Biochemist: The target is the pyocin activator protein PrtN from Xanthomonadaceae: MAAWVQRIPAMADQMPASPLLAAEHALVQRYGELMDSAALTEFFKFPHERALGRAASKDDFPVPVFRLAGRNGWFARTRDVAAWLTQLAPPSP

The starting nanobody, numbered sequentially along its chain, is: QVQLQESGGGLVQAGGSLRLSCAASGRTDSTVNMGWFRQAPGKEREFVAAVNELLDKTYYADSVKGRFTISRDNAKNTVFLQMNSLKPEDTAVYYCAGAKPLIFSRDPEDYEYWGKGTQVTVSS

Predicted complex (target, then binder):
Amino acid sequence: MAAWVQRIPAMADQMPASPLLAAEHALVQRYGELMDSAALTEFFKFPHERALGRAASKDDFPVPVFRLAGRNGWFARTRDVAAWLTQLAPPSP
Amino acid sequence: QVQLQESGGGLVQAGGSLRLSCAASGRTDSTVNMGWFRQAPGKEREFVAAVNELLDKTYYADSVKGRFTISRDNAKNTVFLQMNSLKPEDTAVYYCAGAKPLIFSRDPEDYEYWGKGTQVTVSS
């Protein structure tokens, strides 16, 4: 009898949903797993990509950004943007 | 369009204190970063302090840490700069500034909205 106990899905039941996992899931649905300059401009609310590019070139940009060979502009992993989101203050009750 | 208006500047002796206020009006829900910059005669505009509303974080230039405190009221329409232990080197026009991007910046080029400035003069 115990050998057939219904297996709880490992990802849903063995790890509580974290704020990071939830934020990453939401952002991946909109932007995919990699955000390019246009996505970063939209998400961070820069007025245009040049403003994003100026911010991204500085040492103190709060999300890791990088270049890809053969591509123009800045990129970030969506997971890293999600980690930045988890720093937001919780809403007041 | 956001309009910013500073107040509270003036003349103060070294070691004294001043509190600057910045009243914001218009589409104030679009400015996540609010801060203060200053410009002394013959110098470039430099960062003083900022607050990021989304992160509830404050940022300071090294030259003012421990002496200046930035804060905002709960309505998010007014930002204050409490300036203590003032030095003659703090003499400048102080500008309130606002930025739409969600990310904090120390660079004045990243701020879209500016007040007209208020003079702070610290005498020896």
């Amino acid at each position: 009898m115990a050998a057939w106990v219904q297996r709880i899905p490992a990802m849903a039941d063995q790890m509580p949903a974290s704020p990071l996992l939830a934020a990453e899931h939401a952002l991946v649905q909109r932007y995919g797993e990699l955000m390019d300059s246009a996505a970063l401009t939209e998400f961070f609310k820069f007025p245009h990509e040049r403003a994003l590019g100026r911010a991204a070139s500085k040492d103190d940009f709060p999300v890791p950004v990088f270049r890809l060979a053969g591509r123009n502009g800045w990129f970030a992993r969506t997971r890293d943007v999600a980690a930045w989101l988890t720093q937001l203050a919780p809403p007041s009750p | 369009q956001v309009q910013l208006q500073e107040s509270g500047g003036g003349l103060v002796q070294a070691g004294g204190s001043l509190r600057l206020s910045c009243a914001a009006s218009g589409r104030t829900d679009s400015t996540v970063n609010m801060g203060w910059f200053r410009q002394a005669p013959g110098k470039e505009r430099e960062f003083v302090a900022a607050v990021n509303e989304l992160l509830d974080k404050t940022y300071y230039a090294d030259s003012v840490k421990g002496r200046f405190t930035i804060s905002r009221d709960n309505a998010k329409n007014t930002v204050f700069l409490q300036m203590n232990s003032l030095k003659p080197e703090d003499t400048a026009v102080y500008y309130c500034a606002g930025a739409k991007p969600l990310i904090f910046s120390r660079d004045p080029e990243d701020y879209e909205y500016w007040g007209k400035g208020t003079q702070v003069t610290v005498s020896s």

Structural biologist: Every structure and effect here is a model's prediction, plausible but not verified by measurement.

Biochemist: The first candidate is Asp107Glu in the nanobody's CDR3, where the aspartate forms a salt bridge with the target's Lys58. I'm worried it might wreck binding. Should I be?

Structural biologist: Yes, binding is predicted to worsen. The model finds no reliable pose, so the cause is unclear. The starting design remains our template, the best so far.

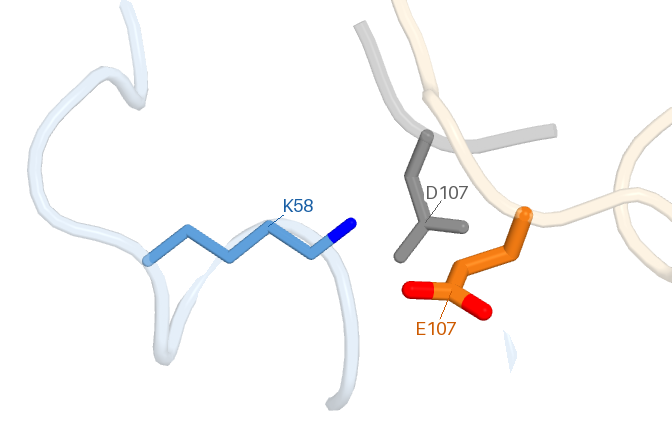
Asp107Glu beside Lys58, with the old side chain gray, the new one orange and target residues blue. Only one of the repeated predictions is pictured each time, with dashes for its possible hydrogen bonds; the text follows the consensus of the predictions, so the two can differ.

Biochemist: CDR3's Pro101 rests against the target's Phe46. Is binding preserved in the Pro101Ala variant?

Structural biologist: Preserved and improved, by prediction, so this becomes the template. Alanine still meets Phe46, but the pose shifts: Ile103 leaves the target's Phe61, and Asp107 and Asp110 lose their salt bridges to its Lys58. Removing proline's rigid ring may let the loop settle differently.

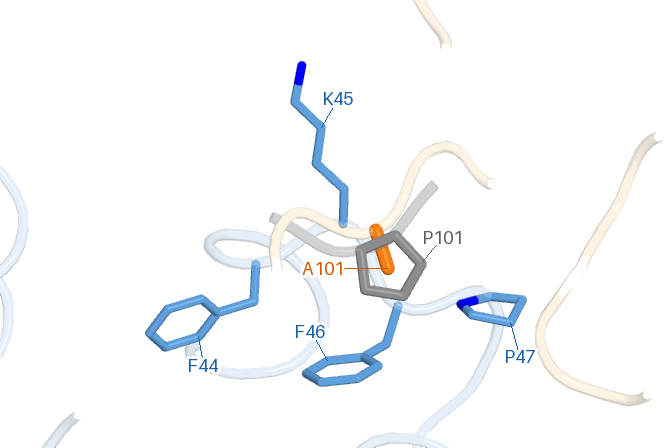
Pro101Ala with target Phe44, Lys45, Phe46 and Pro47.

Biochemist: Next come Thr31Val and Leu102Glu together. Thr31, in CDR1, has no consistent target contact. Leu102, in CDR3, packs against the target's Phe44, Lys45 and Trp84 and makes a backbone hydrogen bond with Phe44. Is this variant expected to bind less well than the template?

Structural biologist: Yes, weaker binding is predicted, and we keep the template. Glu102 retains the hydrogen bond and forms salt bridges with the target's Arg7 and Lys45, but stops packing against Phe44. Val31 makes no lasting contact. A charge may suit this aromatic patch poorly, though the two effects cannot be separated.

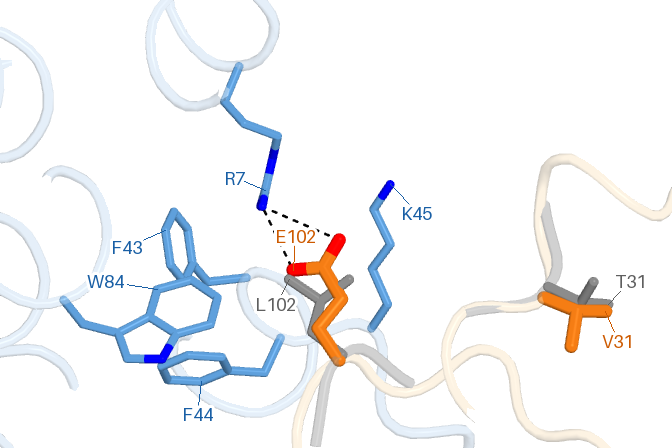
Leu102Glu and Thr31Val, with target Arg7, Phe44, Lys45 and Trp84.

Biochemist: Leu55, in CDR2, leans on the target's Leu88. Should Leu55Trp go into the affinity-maturation round?

Structural biologist: No, it is predicted to undermine binding. No dependable pose emerges, so excess bulk is only a guess at the reason.

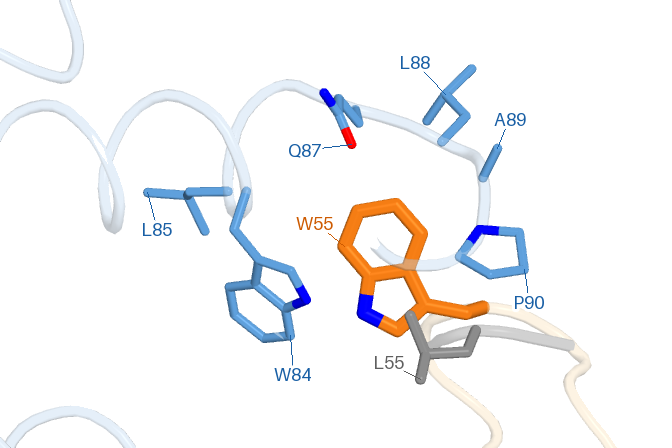
Leu55Trp near target Trp84, Gln87 and Leu88.

Biochemist: In the current template, Asp107 forms a salt bridge with the target's Arg54. If this template acquires Asp107Glu, which direction would binding move?

Structural biologist: Upward, the model suggests, and we carry it forward. The longer glutamate lies against Arg54 without a salt bridge, which does not obviously explain the gain. The same substitution hurt earlier, so its value seems to depend on the pose that came with Ala101.

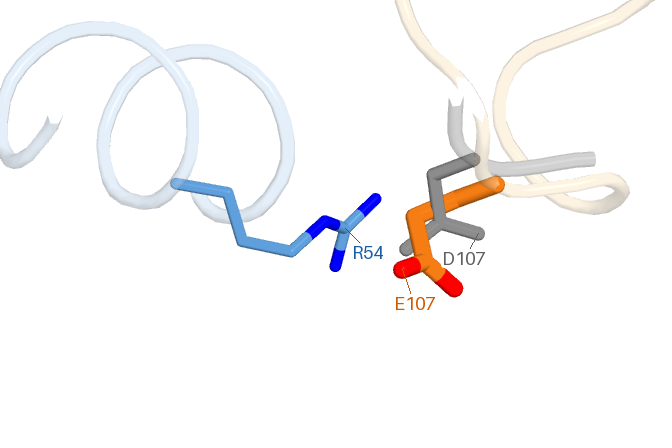
Asp107Glu beside target Arg54.

Biochemist: CDR2's Leu54 sits against the target's Trp84 and Leu88. Should I worry that Leu54Trp might wreck binding?

Structural biologist: Yes, predicted binding worsens, so leucine stays. Tryptophan keeps the Leu88 contact but loses Trp84. Its broad, rigid ring perhaps cannot nestle against both as a branched chain does.

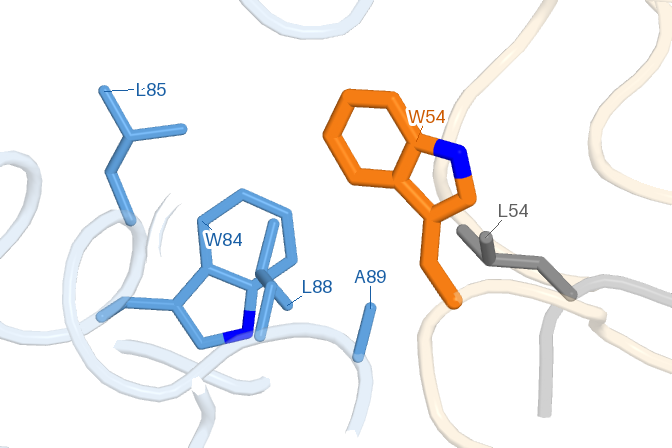
Leu54Trp with target Trp84, Leu85, Leu88 and Ala89.

Biochemist: Now Leu54Thr is paired with Ile103Glu. Leu54 contacts Trp84 and Leu88, while CDR3's Ile103 packs against the target's Phe44, Phe46 and Pro62. Is binding preserved?

Structural biologist: No, it is predicted to fall sharply, with no trustworthy pose, and both are dropped. Each puts a polar group on a hydrophobic surface, where shedding water is costly, but either or both could be responsible.

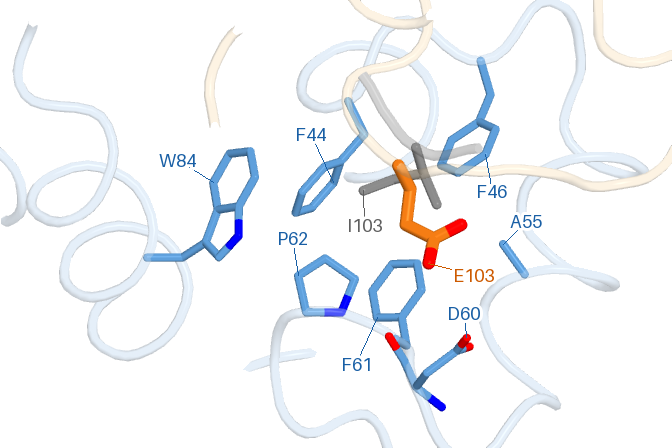
Ile103Glu among target Phe44, Phe46, Phe61 and Pro62.

Biochemist: Leu102 now packs against Phe44 and Trp84 and keeps its backbone hydrogen bond. Is the Leu102Phe variant predicted to bind less well than the template?

Structural biologist: No, better binding is expected, and it becomes the template. Phenylalanine keeps those contacts and adds the target's Phe43 and Lys45, while the nanobody's Glu109 gains contact with the target's His48. The ring may cover this aromatic patch more fully, at least in this template.

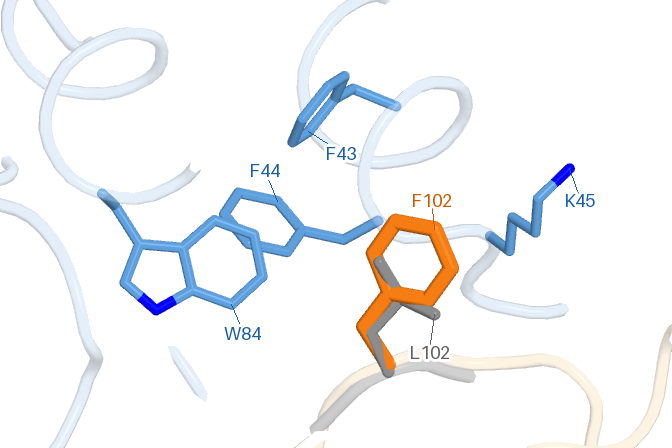
Leu102Phe with target Phe43, Phe44, Lys45 and Trp84.

Biochemist: Lys100, in CDR3, only grazes the target's Lys45. Does Lys100Asn belong in the maturation round?

Structural biologist: It's optional, as predicted binding is about the same, and the template keeps lysine. Asparagine also just brushes Lys45, so the charge here probably matters little.

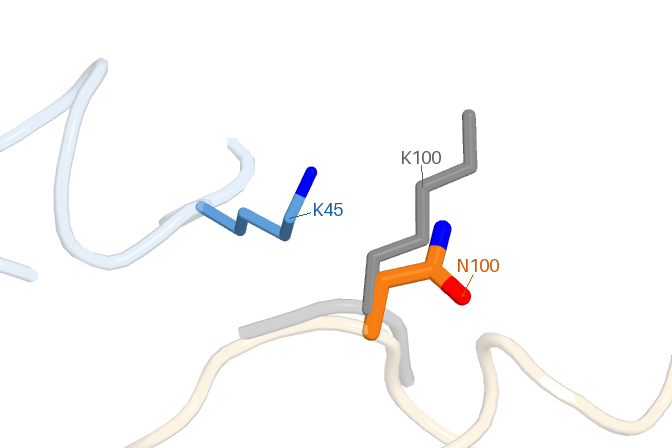
Lys100Asn beside target Lys45.

Biochemist: Phe102 contacts Phe43, Phe44, Lys45 and Trp84, while CDR3's Ser105 has no stable partner. If the template acquires Phe102Leu and Ser105Thr, which way would binding move?

Structural biologist: Downward, by prediction, so neither is kept. Leu102 holds the backbone hydrogen bond but misses Phe43, Glu109 leaves His48, and Thr105 finds no partner. We cannot assign the loss to either substitution alone.

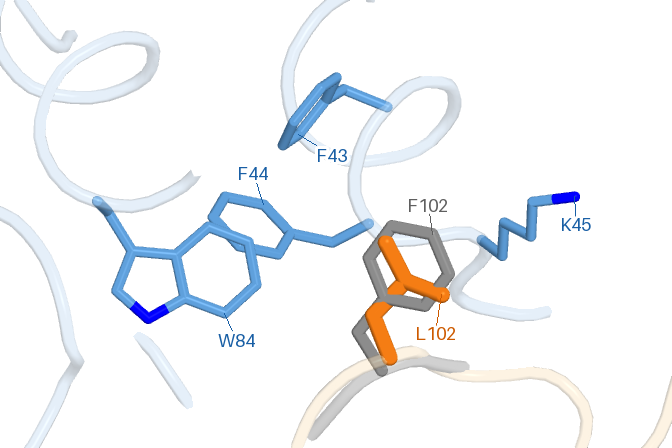
Phe102Leu with target Phe43, Phe44, Lys45 and Trp84.

Biochemist: Ile103 lies against Phe44, Phe46 and Pro62. I'm worried about Ile103Trp. Should I be?

Structural biologist: Yes, binding is predicted to become much worse. Tryptophan keeps Phe46 and Pro62 and reaches the target's Asp60 and Phe61, but loses Phe44. Elsewhere, Leu54 leaves Trp84, Glu109 leaves His48, and Ala101 loses a backbone hydrogen bond to Lys45. The ring seems too large, disturbing the wider interface, so isoleucine stays.

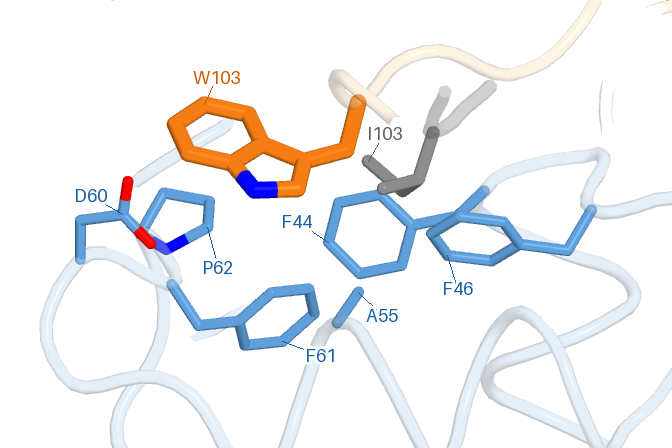
Ile103Trp with target Phe44, Phe46, Asp60, Phe61 and Pro62.

Biochemist: Leu54 still spans Trp84 and Leu88. Is binding preserved with Leu54Tyr?

Structural biologist: No, the model has it greatly reduced, and the template stands. Like tryptophan, tyrosine touches only Leu88, suggesting that rings fit badly here. Leu55 gains contact with Leu88 and Ile103 with Phe61, but Glu109 loses His48.

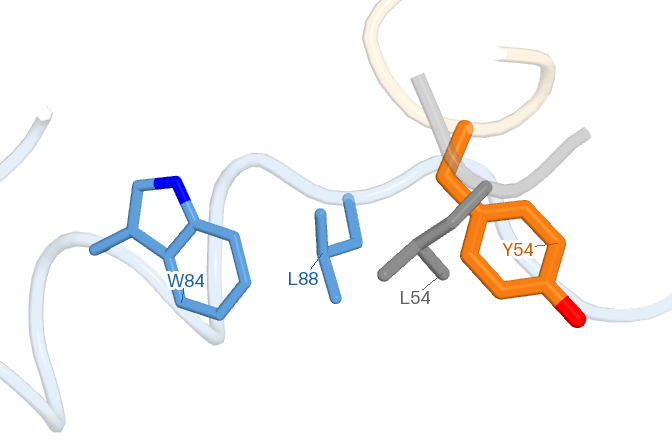
Leu54Tyr with target Trp84 and Leu88.

Biochemist: The next candidate combines Leu55Ile and Tyr111Trp. Leu55 now only skims Trp84 and Leu88, and CDR3's Tyr111 has no persistent target contact. Is weaker binding expected?

Structural biologist: No, stronger binding is predicted, and both enter the template. Ile55 just brushes Leu88, and Trp111 has no steady contact either. The contacts do not explain the improvement, and neither substitution can take the credit alone.

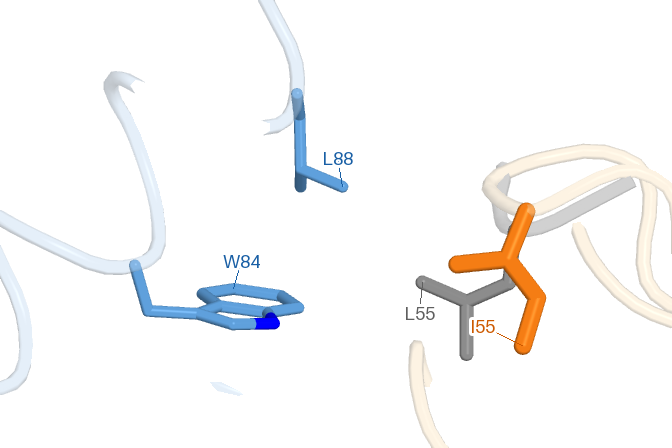
Leu55Ile with target Trp84 and Leu88.

Biochemist: CDR3's Asp110 rests on the target's Ala51 and forms a salt bridge with Arg54. Should Asp110Gly go into the maturation round?

Structural biologist: No, it is predicted to undermine binding severely. Glycine hardly touches the target's Pro47 and Ala51, and Glu109 loses His48. Glu107 picks up salt bridges to Arg54 and Lys58, but these apparently cannot replace the aspartate's. Glycine may also loosen the loop.

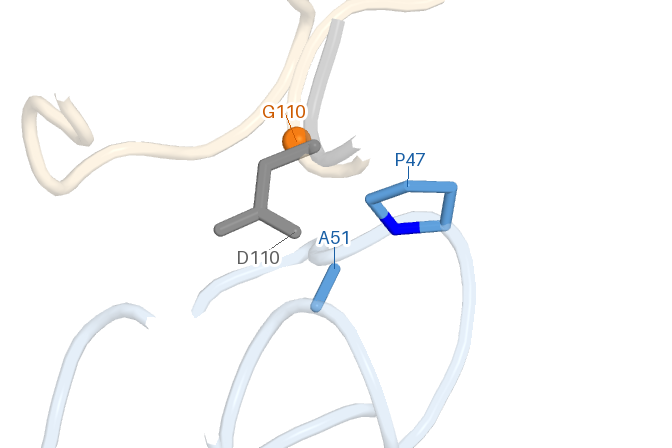
Asp110Gly near target Pro47 and Ala51, with the old binder laid onto the new pose.

Biochemist: Phe102 still contacts Phe43, Phe44, Lys45 and Trp84. If the template acquires Phe102Leu alone, where would binding move?

Structural biologist: Probably nowhere: the prediction stays flat, and we retain phenylalanine. Leucine loses Phe43 but keeps the rest, including the backbone hydrogen bond. The ring's advantage therefore seems to depend on context. Ser105Thr may have contributed to the earlier loss, though the template has changed since.

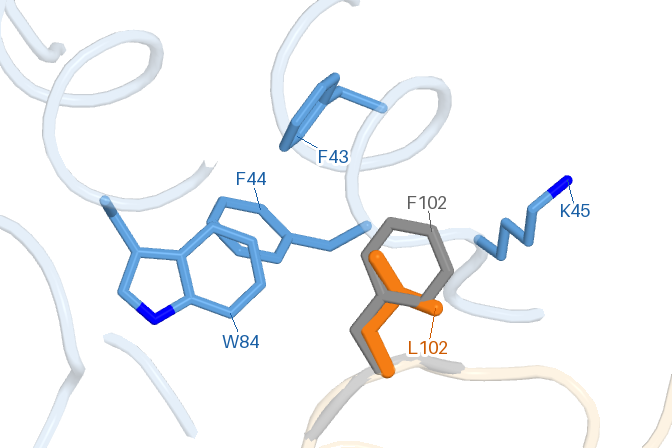
Phe102Leu beside target Phe43, Phe44, Lys45 and Trp84.

Biochemist: Asp110 remains against Ala51 and paired with Arg54. Should I worry about Asp110Leu?

Structural biologist: Yes, predicted binding is far weaker, so aspartate stays. Leucine packs against Phe46 instead, Glu107 pairs with Arg54, and Glu109 lies against the target's Arg50. Since both glycine and a similarly sized hydrophobic side chain fare badly, the carboxylate is probably what counts.

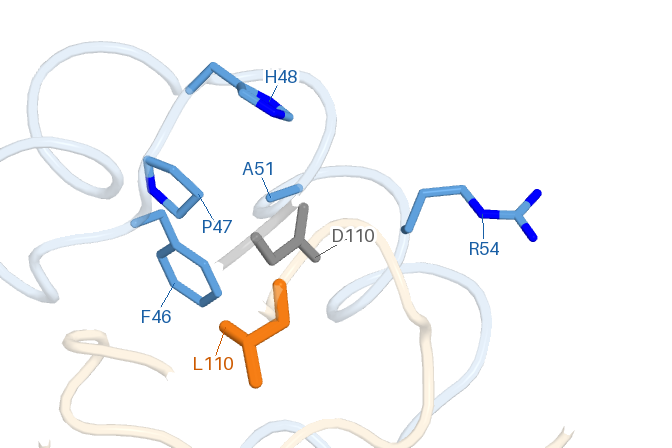
Asp110Leu with target Phe46, Pro47, His48, Ala51 and Arg54.

Biochemist: Now Leu54Tyr is tried on the template carrying Ile55 and Trp111, with Leu54 still against Trp84 and Leu88. Is binding preserved?

Structural biologist: No, it is again predicted to drop steeply, and the template is unchanged. Tyrosine keeps Leu88 and loses Trp84, so the apparent misfit persists with a different neighbor at position 55.

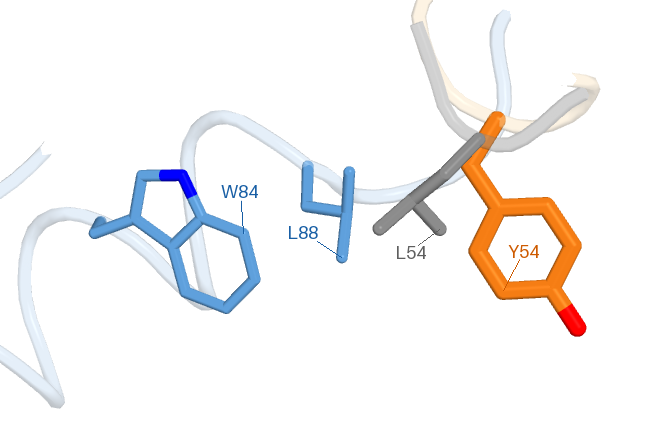
Leu54Tyr beside target Trp84 and Leu88.

Biochemist: Which design is best overall?

Structural biologist: The one carrying Leu55Ile, Pro101Ala, Leu102Phe, Asp107Glu and Tyr111Trp. It has a confidently modelled interface and is predicted to bind far better than the start: QVQLQESGGGLVQAGGSLRLSCAASGRTDSTVNMGWFRQAPGKEREFVAAVNELIDKTYYADSVKGRFTISRDNAKNTVFLQMNSLKPEDTAVYYCAGAKAFIFSREPEDWEYWGKGTQVTVSS

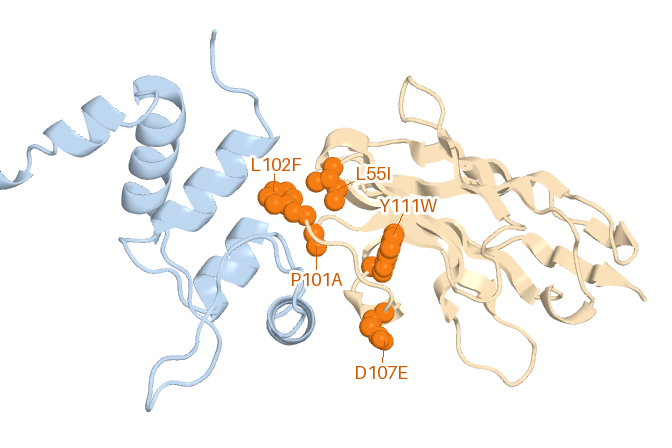
The final complex, with the target pale blue, the binder pale orange and side chains that differ from the start as orange spheres.

Biochemist: What does this target want from a binder?

Structural biologist: The predictions favor a close-fitting hydrophobic core with acidic residues beside it. In CDR3, a small alanine at 101 meets the target's Phe46 and bonds to the backbone of Lys45. Position 102 suits phenylalanine, or in some contexts leucine, against Phe44 and Trp84, with a backbone hydrogen bond to Phe44. Isoleucine at 103 fits Phe44, Phe46 and Pro62. In CDR2, leucine at 54 spans Trp84 and Leu88.

On the charged side, the predictions favor Asp110 paired with the target's Arg54. Glu109 forms salt bridges with Arg50 and Arg54, though it is never varied, and glutamate at 107 helps once Ala101 is present.

They argue against aromatic rings at 54, tryptophan at 55 or 103, and removing the acid at 110. Acids at 102 or 103 also look unfavorable, although each appears only alongside another substitution. Extra salt bridges elsewhere do not appear to make up for losing these core contacts.